# Fitting a nanobody to a ClpX-type ZB domain

A binder must bury oily side chains without stranding the charges beside them. This site, on a ClpX-type ZB domain-containing protein, poses that problem: phenylalanines, methionine and valine lie among arginines, lysines and aspartates. All structures and binding outcomes here are computed predictions, not laboratory measurements.

Target: MSYTFKKTITKRWEVTQVALNFMNFGDFYRVRQDKKKCELCNRDFTEEDMAHLAFVKGKKNHLICTKCATEAVEGGAKSFDRRDKDV

Starting nanobody: QVQLVESGGGSVQAGGSLRLSCAASGYTDSILFIAWFRQAPGKGDERVAVINIAGGYTNYADSVKGRFTISQDNAKNTVYLQMNSLKPEDTALYYCASLSEPEPDIWEINWGQGTQVTVSS

The predicted pose of the binder on its target:
């Protein structure tokens, strides 16, 4: 006989910046057909969706959907602002 | 690393034309896309045009279709934005950005500093 217990592990990604509205997914897909899903929520992209890039501290950049991009910016990630003009 | 330098901005009367240049230097072999953006005072950024460097695919914002043309000269690592039939609403800081993939699934975005375009009525 043996004893088992459940342990829940939460993984967190630190998203530091999001490049918003960089390109439509259809434009990106013409070059990279191996990328079909938001890399945070796993939702499939459609051709008309906006694809955003998330810059994750210590990790590869992630292709993400608008919902995830909005959540990251609302949670404190910097949005696309090449000049940081609102500082 | 990729560096981008814009040039060709200036002042022009409505109906006029300008040609912007985005010169890329550094590690340019992995560039997938170059895009032109603009930011008008009090407004968010707008992507006006994008070009796929390898395939030549282009796309435009509806607000500039038929008036602006993005093109490239790979021998000079330069992307151009030809802007015709300019309107006062085209007044903005124009800047380019590159999306590159120097290693598989390691993507970089690099930004230029921008060049000002002012269109007088």
């Amino acid at each position: 006989m043996s004893y088992t217990f459940k342990k829940t592990i939460t993984k967190r990604w630190e998203v530091t910046q999001v490049a918003l509205n960089f390109m439509n997914f259809g434009d990106f897909y013409r070059v990279r057909q191996d990328k079909k899903k938001c890399e945070l929520c796993n939702r499939d992209f459609t051709e008309e969706d906006m694809a955003h890039l998330a810059f994750v501290k210590g990790k590869k950049n992630h292709l993400i959907c608008t919902k995830c991009a909005t959540e990251a910016v609302e949670g404190g990630a910097k949005s696309f602002d090449r000049r940081d003009k609102d500082v | 690393q990729v560096q981008l330098v814009e040039s060709g901005g200036g002042s022009v009367q409505a109906g006029g034309s300008l040609r912007l240049s985005c010169a890329a230097s550094g590690y340019t072999d992995s560039i997938l896309f170059i895009a032109w953006f603009r930011q008008a005072p009090g407004k968010g950024d707008e992507r006006v045009a994008v070009i796929n460097i390898a395939g030549g695919y282009t796309n435009y914002a509806d607000s500039v279709k038929g008036r602006f043309t993005i093109s490239q000269d790979n021998a000079k690592n330069t992307v151009y934005l030809q802007m015709n039939s300019l309107k006062p609403e085209d007044t903005a800081l124009y800047y380019c950005a590159s999306l590159s993939e120097p290693e598989p699934d390691i993507w970089e975005i690099n930004w230029g500093q921008g060049t000002q375009v002012t269109v007088s009525s």

Numbering runs sequentially along each chain, not by an antibody scheme. Target residues are marked "target"; all others are the nanobody's. Each candidate is made from, and compared with, the running best, initially the starting nanobody.

1. D105 in CDR3 forms salt bridges with target R32 and K35, rests against target K60 and lies near the like-charged target D34. What does D105→W do? Result: Predicted affinity is lower, and no reliable pose emerges. Tryptophan cannot pair with the positive charges, which probably outweighs any relief from repulsion.

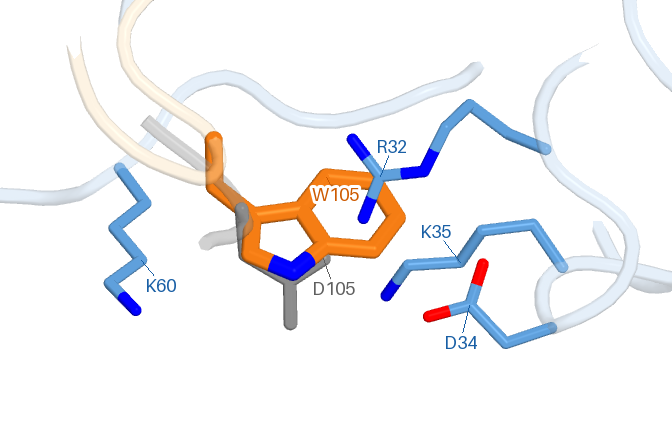
D105→W near target R32, D34, K35 and K60, with the old side chain gray, the new one orange and target residues blue. Throughout, dashed lines are the polar contacts of just the one model drawn; the text goes by what most predictions agree on, which may be fewer bonds.

2. Y57 in CDR2 hydrogen-bonds to target D27 and packs against it and target R30, while E101 in CDR3 pairs with target R32. How do Y57→D and E101→D fare? Result: The pair is expected to hurt, and the pose is uncertain. D57 may repel target D27, or the shorter D101 may miss its partner.

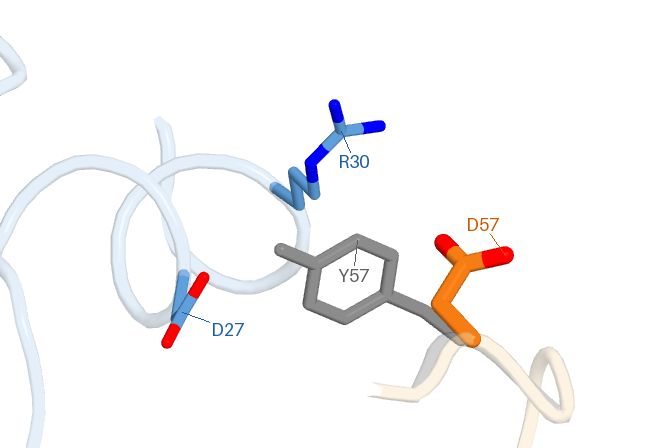
Y57→D, overlaid on the earlier pose, with target D27 and R30.

3. In CDR3, I106 touches target K60. W107 lies against target F28, K35, L53, N61 and L63, with a backbone hydrogen bond to target N61. What follows from I106→D and W107→F? Result: Predicted binding is stronger, and this becomes the running best. D106 adds a hydrogen bond to the target N61 backbone, and P104's backbone bonds to target K60. F107 keeps its backbone bond and packs on target F28, K35 and L53, though I109 leaves target F55. The added polar contacts may anchor the loop, but neither substitution is isolated.

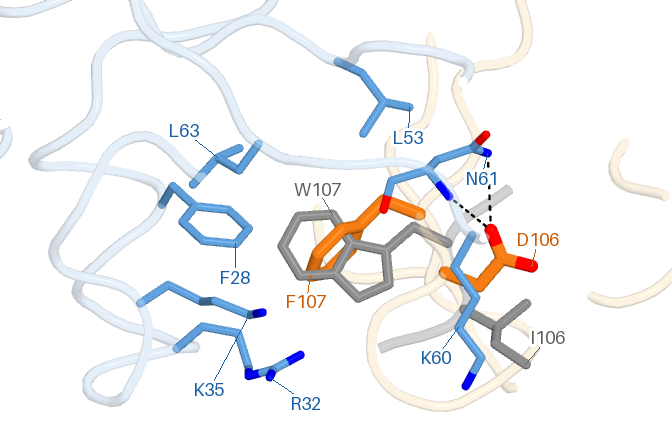
W107→F and I106→D amid target F28, K35, L53, K60 and N61.

4. Y57 now hydrogen-bonds to target R30 as well as D27, and E108 in CDR3 grazes target L53. What about Y57→K with E108→Y? Result: Predicted affinity falls, with no dependable pose. Lysine might be repelled by target R30, although the tyrosine could also be responsible.

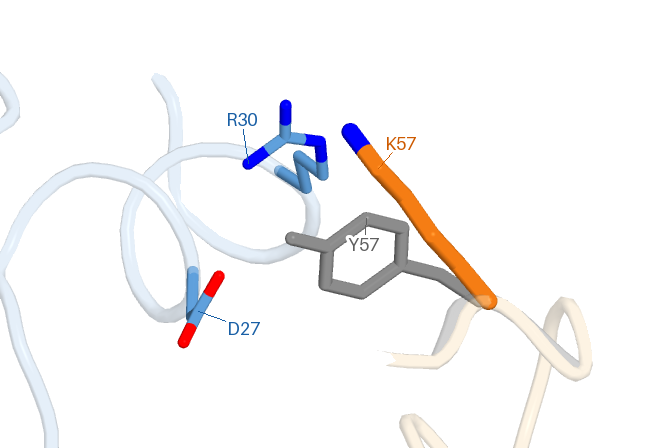
Y57→K, overlaid on the earlier pose, with target D27 and R30.

5. A35 in CDR1 just reaches target F22, and F107 sits against target F28, K35 and L53. What do A35→L and F107→P do? Result: Predicted binding is much weaker, and the pose is unresolved. Proline has neither an aromatic ring nor a backbone NH, so it probably disrupts this contact; leucine may add crowding.

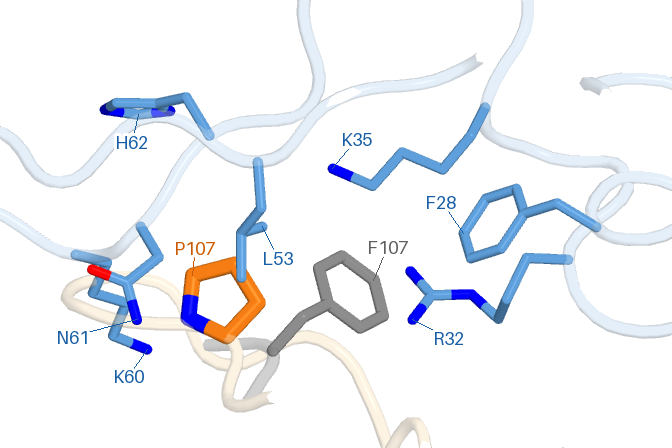
F107→P, overlaid on the earlier pose, near target F28, K35, L53 and N61.

6. V50 in CDR2 brushes target M23 and D27, while D106 touches target K60 and bonds to the target N61 backbone. How do V50→L and D106→A fare? Result: They are expected to hurt, and no trustworthy pose appears. Alanine's side chain cannot hydrogen-bond, a plausible cause that this pair cannot separate from the leucine's effect.

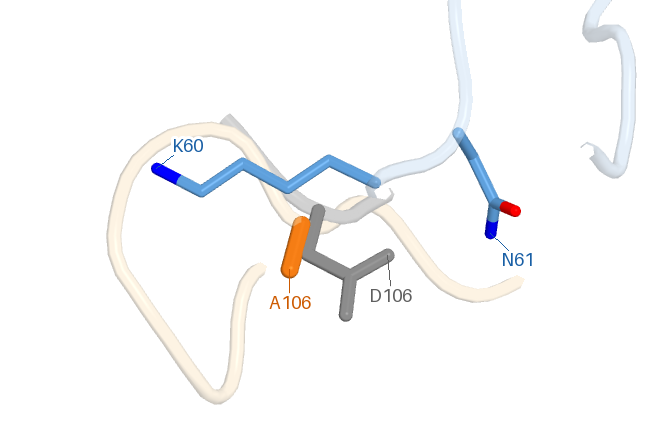
D106→A beside target K60 and N61.

7. F33 in CDR1 packs against target M23, D27, F28 and V31, and F107 also meets target F28. What comes of F33→Y with F107→I? Result: Predicted affinity is far lower, with the placement uncertain. A hydroxyl may be hard to bury at 33, and branched isoleucine may substitute poorly for a flat ring.

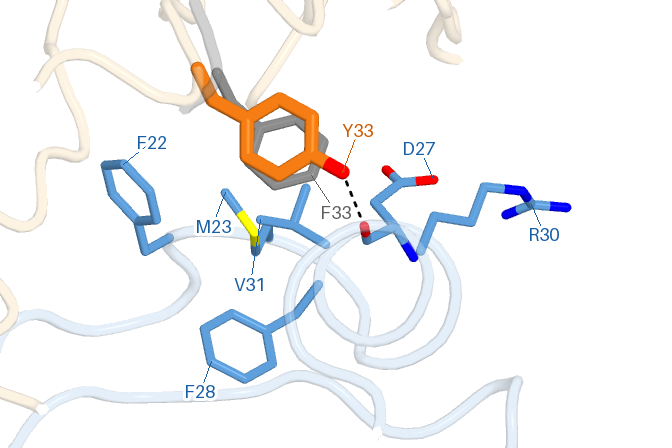
F33→Y facing target M23, D27, F28 and V31.

8. S98 in CDR3 has only a glancing contact with target F22. Does S98→N matter? Result: It is expected to hurt greatly, and no reliable pose is found. So faint a contact does not explain this; asparagine may disturb the base of the loop.

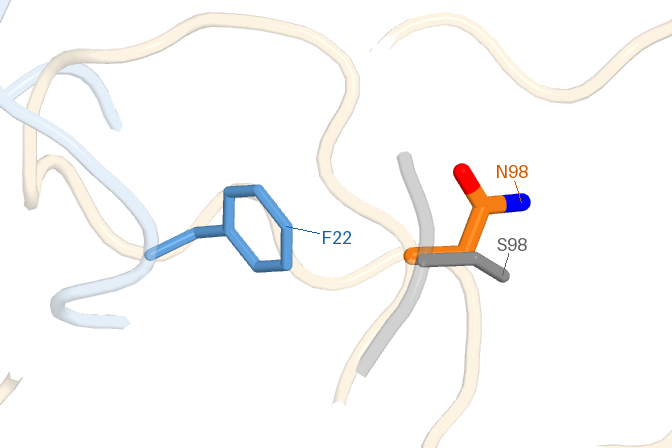
S98→N, overlaid on the earlier pose, with target F22.

9. F33 covers target M23, D27, F28 and V31, and E108 skims target L53. What do F33→L and E108→H do? Result: Predicted binding is stronger, and both are carried forward. L33 keeps only target M23 and V31, and H108 lightly touches target L53 and N61. D45 gains a salt bridge to target R82 and D105 packs on target K60, while F37 leaves target F22 and the Y57–target R30 and P104–target K60 hydrogen bonds disappear. These mixed changes give no clear explanation.

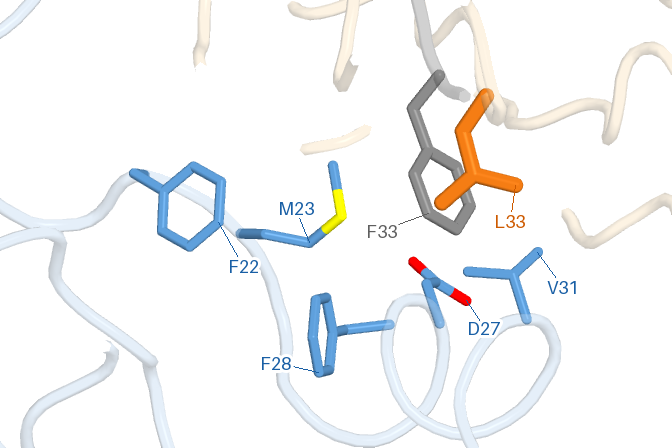
F33→L facing target M23, D27, F28 and V31.

10. E103 in CDR3 has no lasting target contact, while F107 now packs on target F28, R32 and K35. How do E103→S and F107→W fare? Result: Predicted affinity is lower. S103 stays clear of the target and W107 keeps the same partners, but D45 loses its salt bridge to target R82. The larger ring may shift the binder, though the lost charge at 103 could also matter.

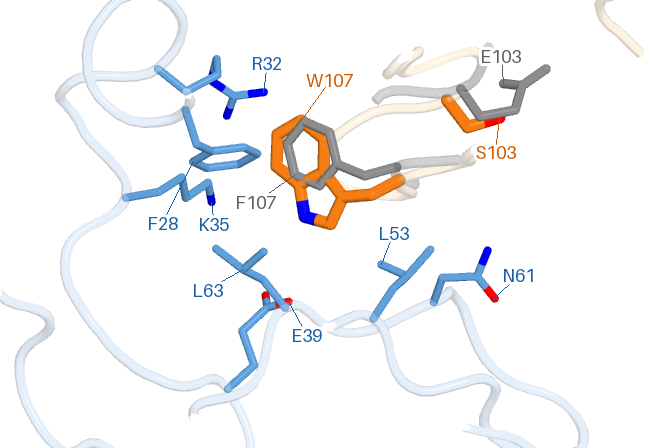
F107→W and E103→S, with target F28, R32, K35 and N61.

11. In CDR2, V50 packs on target D27 and N59 only just meets it. What follows from V50→L and N59→I? Result: They are expected to help, giving a new running best. L50 stays on target D27, and I59 packs on target R30, probably along its hydrocarbon stem. Framework Q39 bonds to the target R83 backbone and, with L93, reaches target V87. Y57 leaves target D27, and L99 leaves target M23. Since leucine is accepted here, D106→A looks the likelier liability in candidate 6.

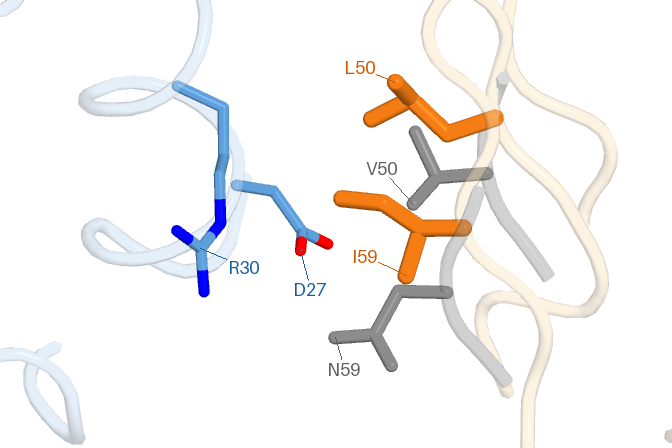
N59→I and V50→L near target D27 and R30.

12. N52 in CDR2 rests on target V31, and E101 forms a salt bridge with target R32. What about N52→F with E101→Q? Result: Predicted binding is far weaker, without a credible pose. Glutamine removes the charge pairing, and phenylalanine may be too large; either could be the cause.

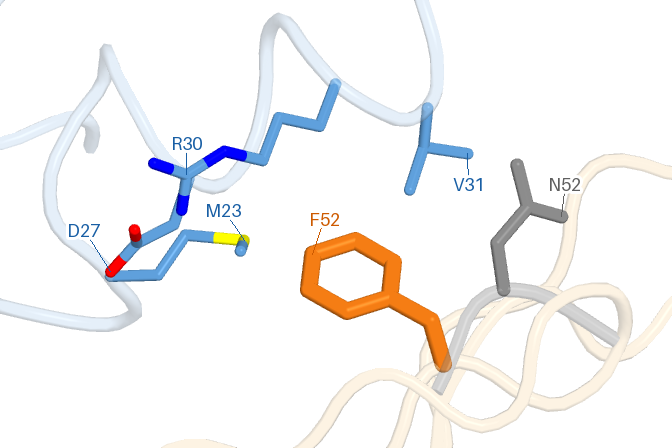
N52→F near target M23, D27, R30 and V31.

13. F107 contacts target F28, R32, K35 and L53, a mix of oily and positive residues. What does F107→E do? Result: Predicted affinity drops sharply, and the pose is undetermined. This single substitution suggests that the spot needs a nonpolar ring more than an opposite charge, consistent with the proline and isoleucine candidates.

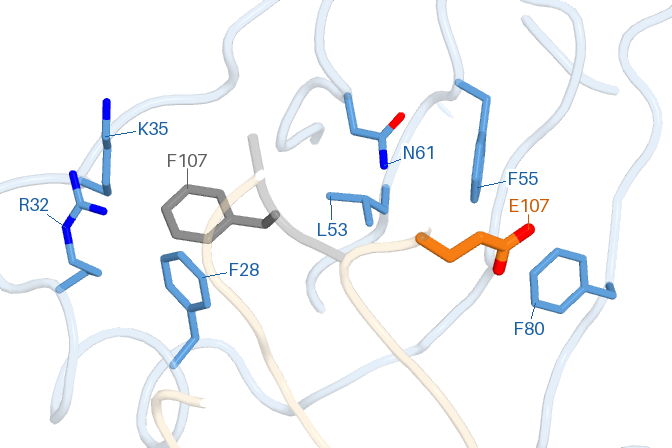
F107→E, overlaid on the earlier pose, among target F28, R32, K35 and L53.

14. L32 in CDR1 only skims target V31 and R32. How does L32→F fare? Result: Predicted binding is stronger, and F32 joins the running best. It packs against both residues, while L50 and L99 gain contact with target M23. The broader ring probably closes a gap that leucine leaves open.

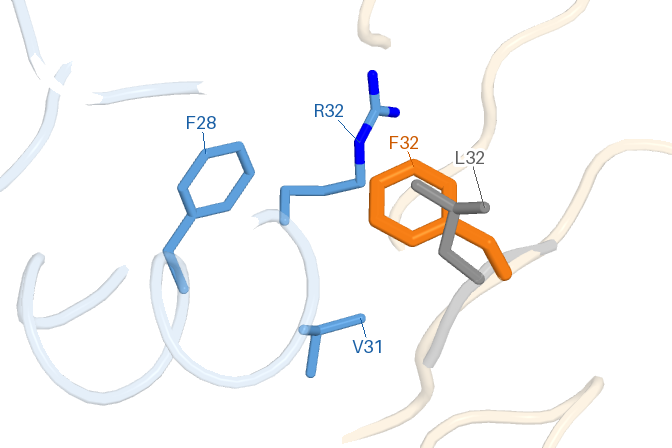
L32→F beside target F28, V31 and R32.

15. L50 now packs on target M23, and I59 on target R30. What happens with L50→V and I59→N, the starting residues? Result: Predicted affinity is much lower. V50 moves to target D27, N59 and Y57 hydrogen-bond to that aspartate, and F32 reaches target F28, but F37 leaves target R82. Nonpolar packing here appears to be worth more than the regained hydrogen bonds.

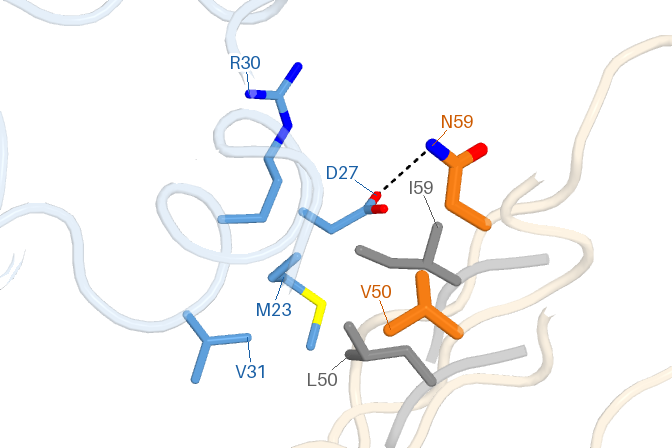
L50→V and I59→N with target M23, D27, R30 and V31.

16. Y57 lies against target R30, and D105 pairs with target R32 and K35. What do Y57→I and D105→E do? Result: Predicted binding is about the same, so the running best stands. I57 only grazes target R30. E105 keeps target K35 and K60, loses the bridge to target R32, and lies near target E39 as well as D34. F37 and D45 lose target R82. Keeping an acid at 105 and no charge at 57 may explain the tolerance.

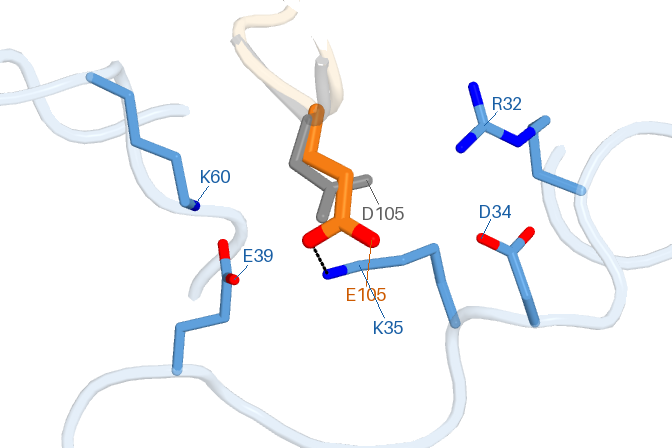
D105→E among target R32, D34, K35, E39 and K60.

17. F32 covers target V31 and R32, and I109 in CDR3 packs on target F22. How do F32→S and I109→F fare? Result: The pair is expected to hurt. S32 hardly reaches target V31, and L50, N52 and Y95 lose target M23, V31 and R82 respectively. F109 adds target R82, L93 meets target K85 and D105 packs on target K35, but these gains apparently fail to offset the lost packing.

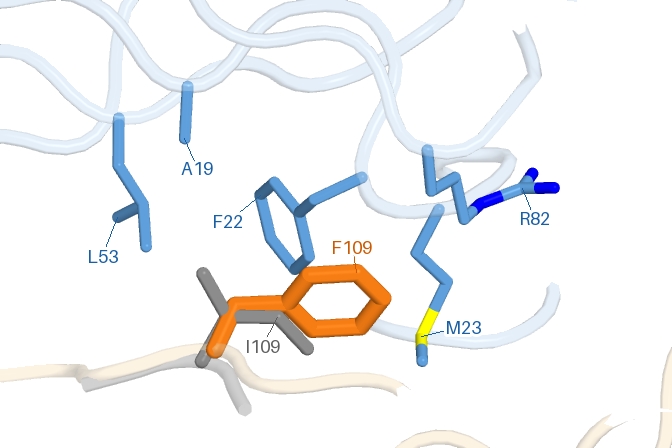
I109→F near target F22, M23, L53 and R82.

18. G55 in CDR2 makes no consistent target contact, and H108 brushes target L53 and N61. What comes of G55→I with H108→E? Result: Predicted binding is much weaker, with no convincing pose. The contacts do not explain it. Earlier designs accommodate E108, so isoleucine may be straining a turn that needs glycine.

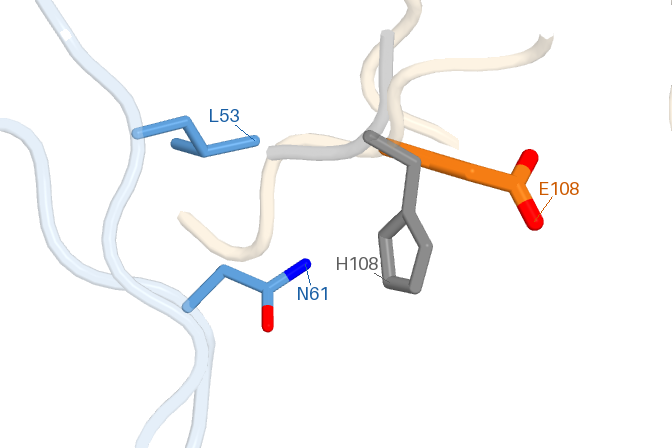
H108→E beside target L53 and N61.

19. L99 in CDR3 nestles against target F22, M23 and F28, and D106 touches target K60 and bonds to the target N61 backbone. What do L99→F and D106→E do? Result: Predicted affinity is far lower, and the pose is unreliable. Both side chains grow, so the ring may overfill its space or the longer acid may misplace its hydrogen bond.

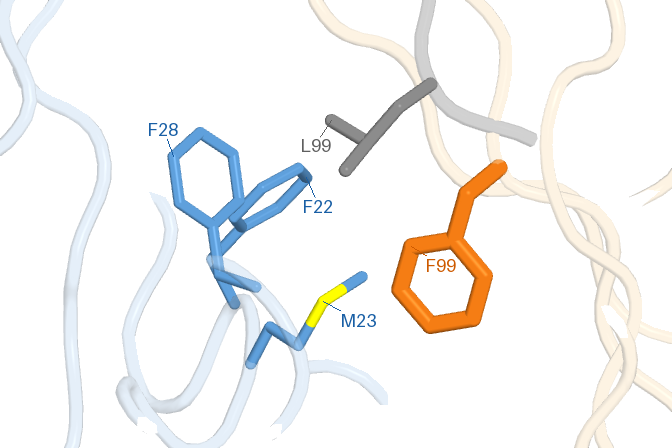
L99→F against target F22, M23 and F28.

## What this target wants

Candidate 14 is the best overall, with a confidently modelled interface and far stronger predicted binding than the start. It carries L32→F, F33→L, V50→L, N59→I, I106→D, W107→F and E108→H.

Final nanobody: QVQLVESGGGSVQAGGSLRLSCAASGYTDSIFLIAWFRQAPGKGDERVALINIAGGYTIYADSVKGRFTISQDNAKNTVYLQMNSLKPEDTALYYCASLSEPEPDDFHINWGQGTQVTVSS

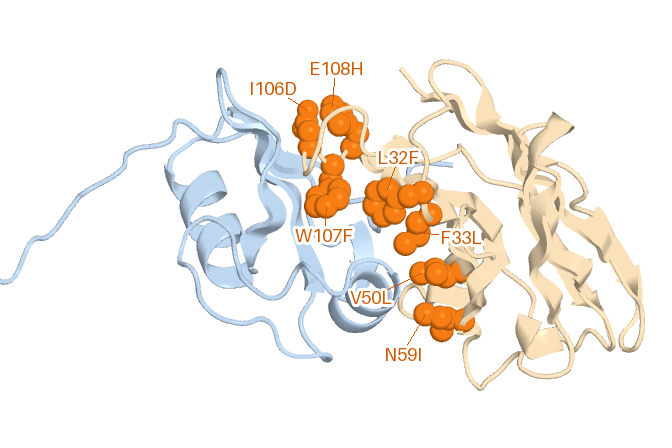
The final complex, with the target pale blue, the nanobody pale orange and side chains that differ from the start as orange spheres.

The predictions favor well-fitted nonpolar side chains over the oily patch: F107 on target F28, F32 on target V31 and R32, L33, L50 and L99 around target M23, and I59 along target R30. I109 and W111 cover target F22, while framework F37, Q39, D45, L93 and Y95 hold the target's tail from R82 to V87.

They also favor acids facing the positive rim: E101 at target R32, an acid at 105 near target K35, and aspartate at 106 by target K60 and N61. R47 supplies the opposite charge for target D27.

They argue against losing the ring at 107, the charge at 105 or the small serine at 98. Charges at 57, a small residue at 32, added bulk at 52, 55 or 99, and trading the packing at 50 and 59 for hydrogen bonds also look unfavorable, though that evidence comes from paired substitutions.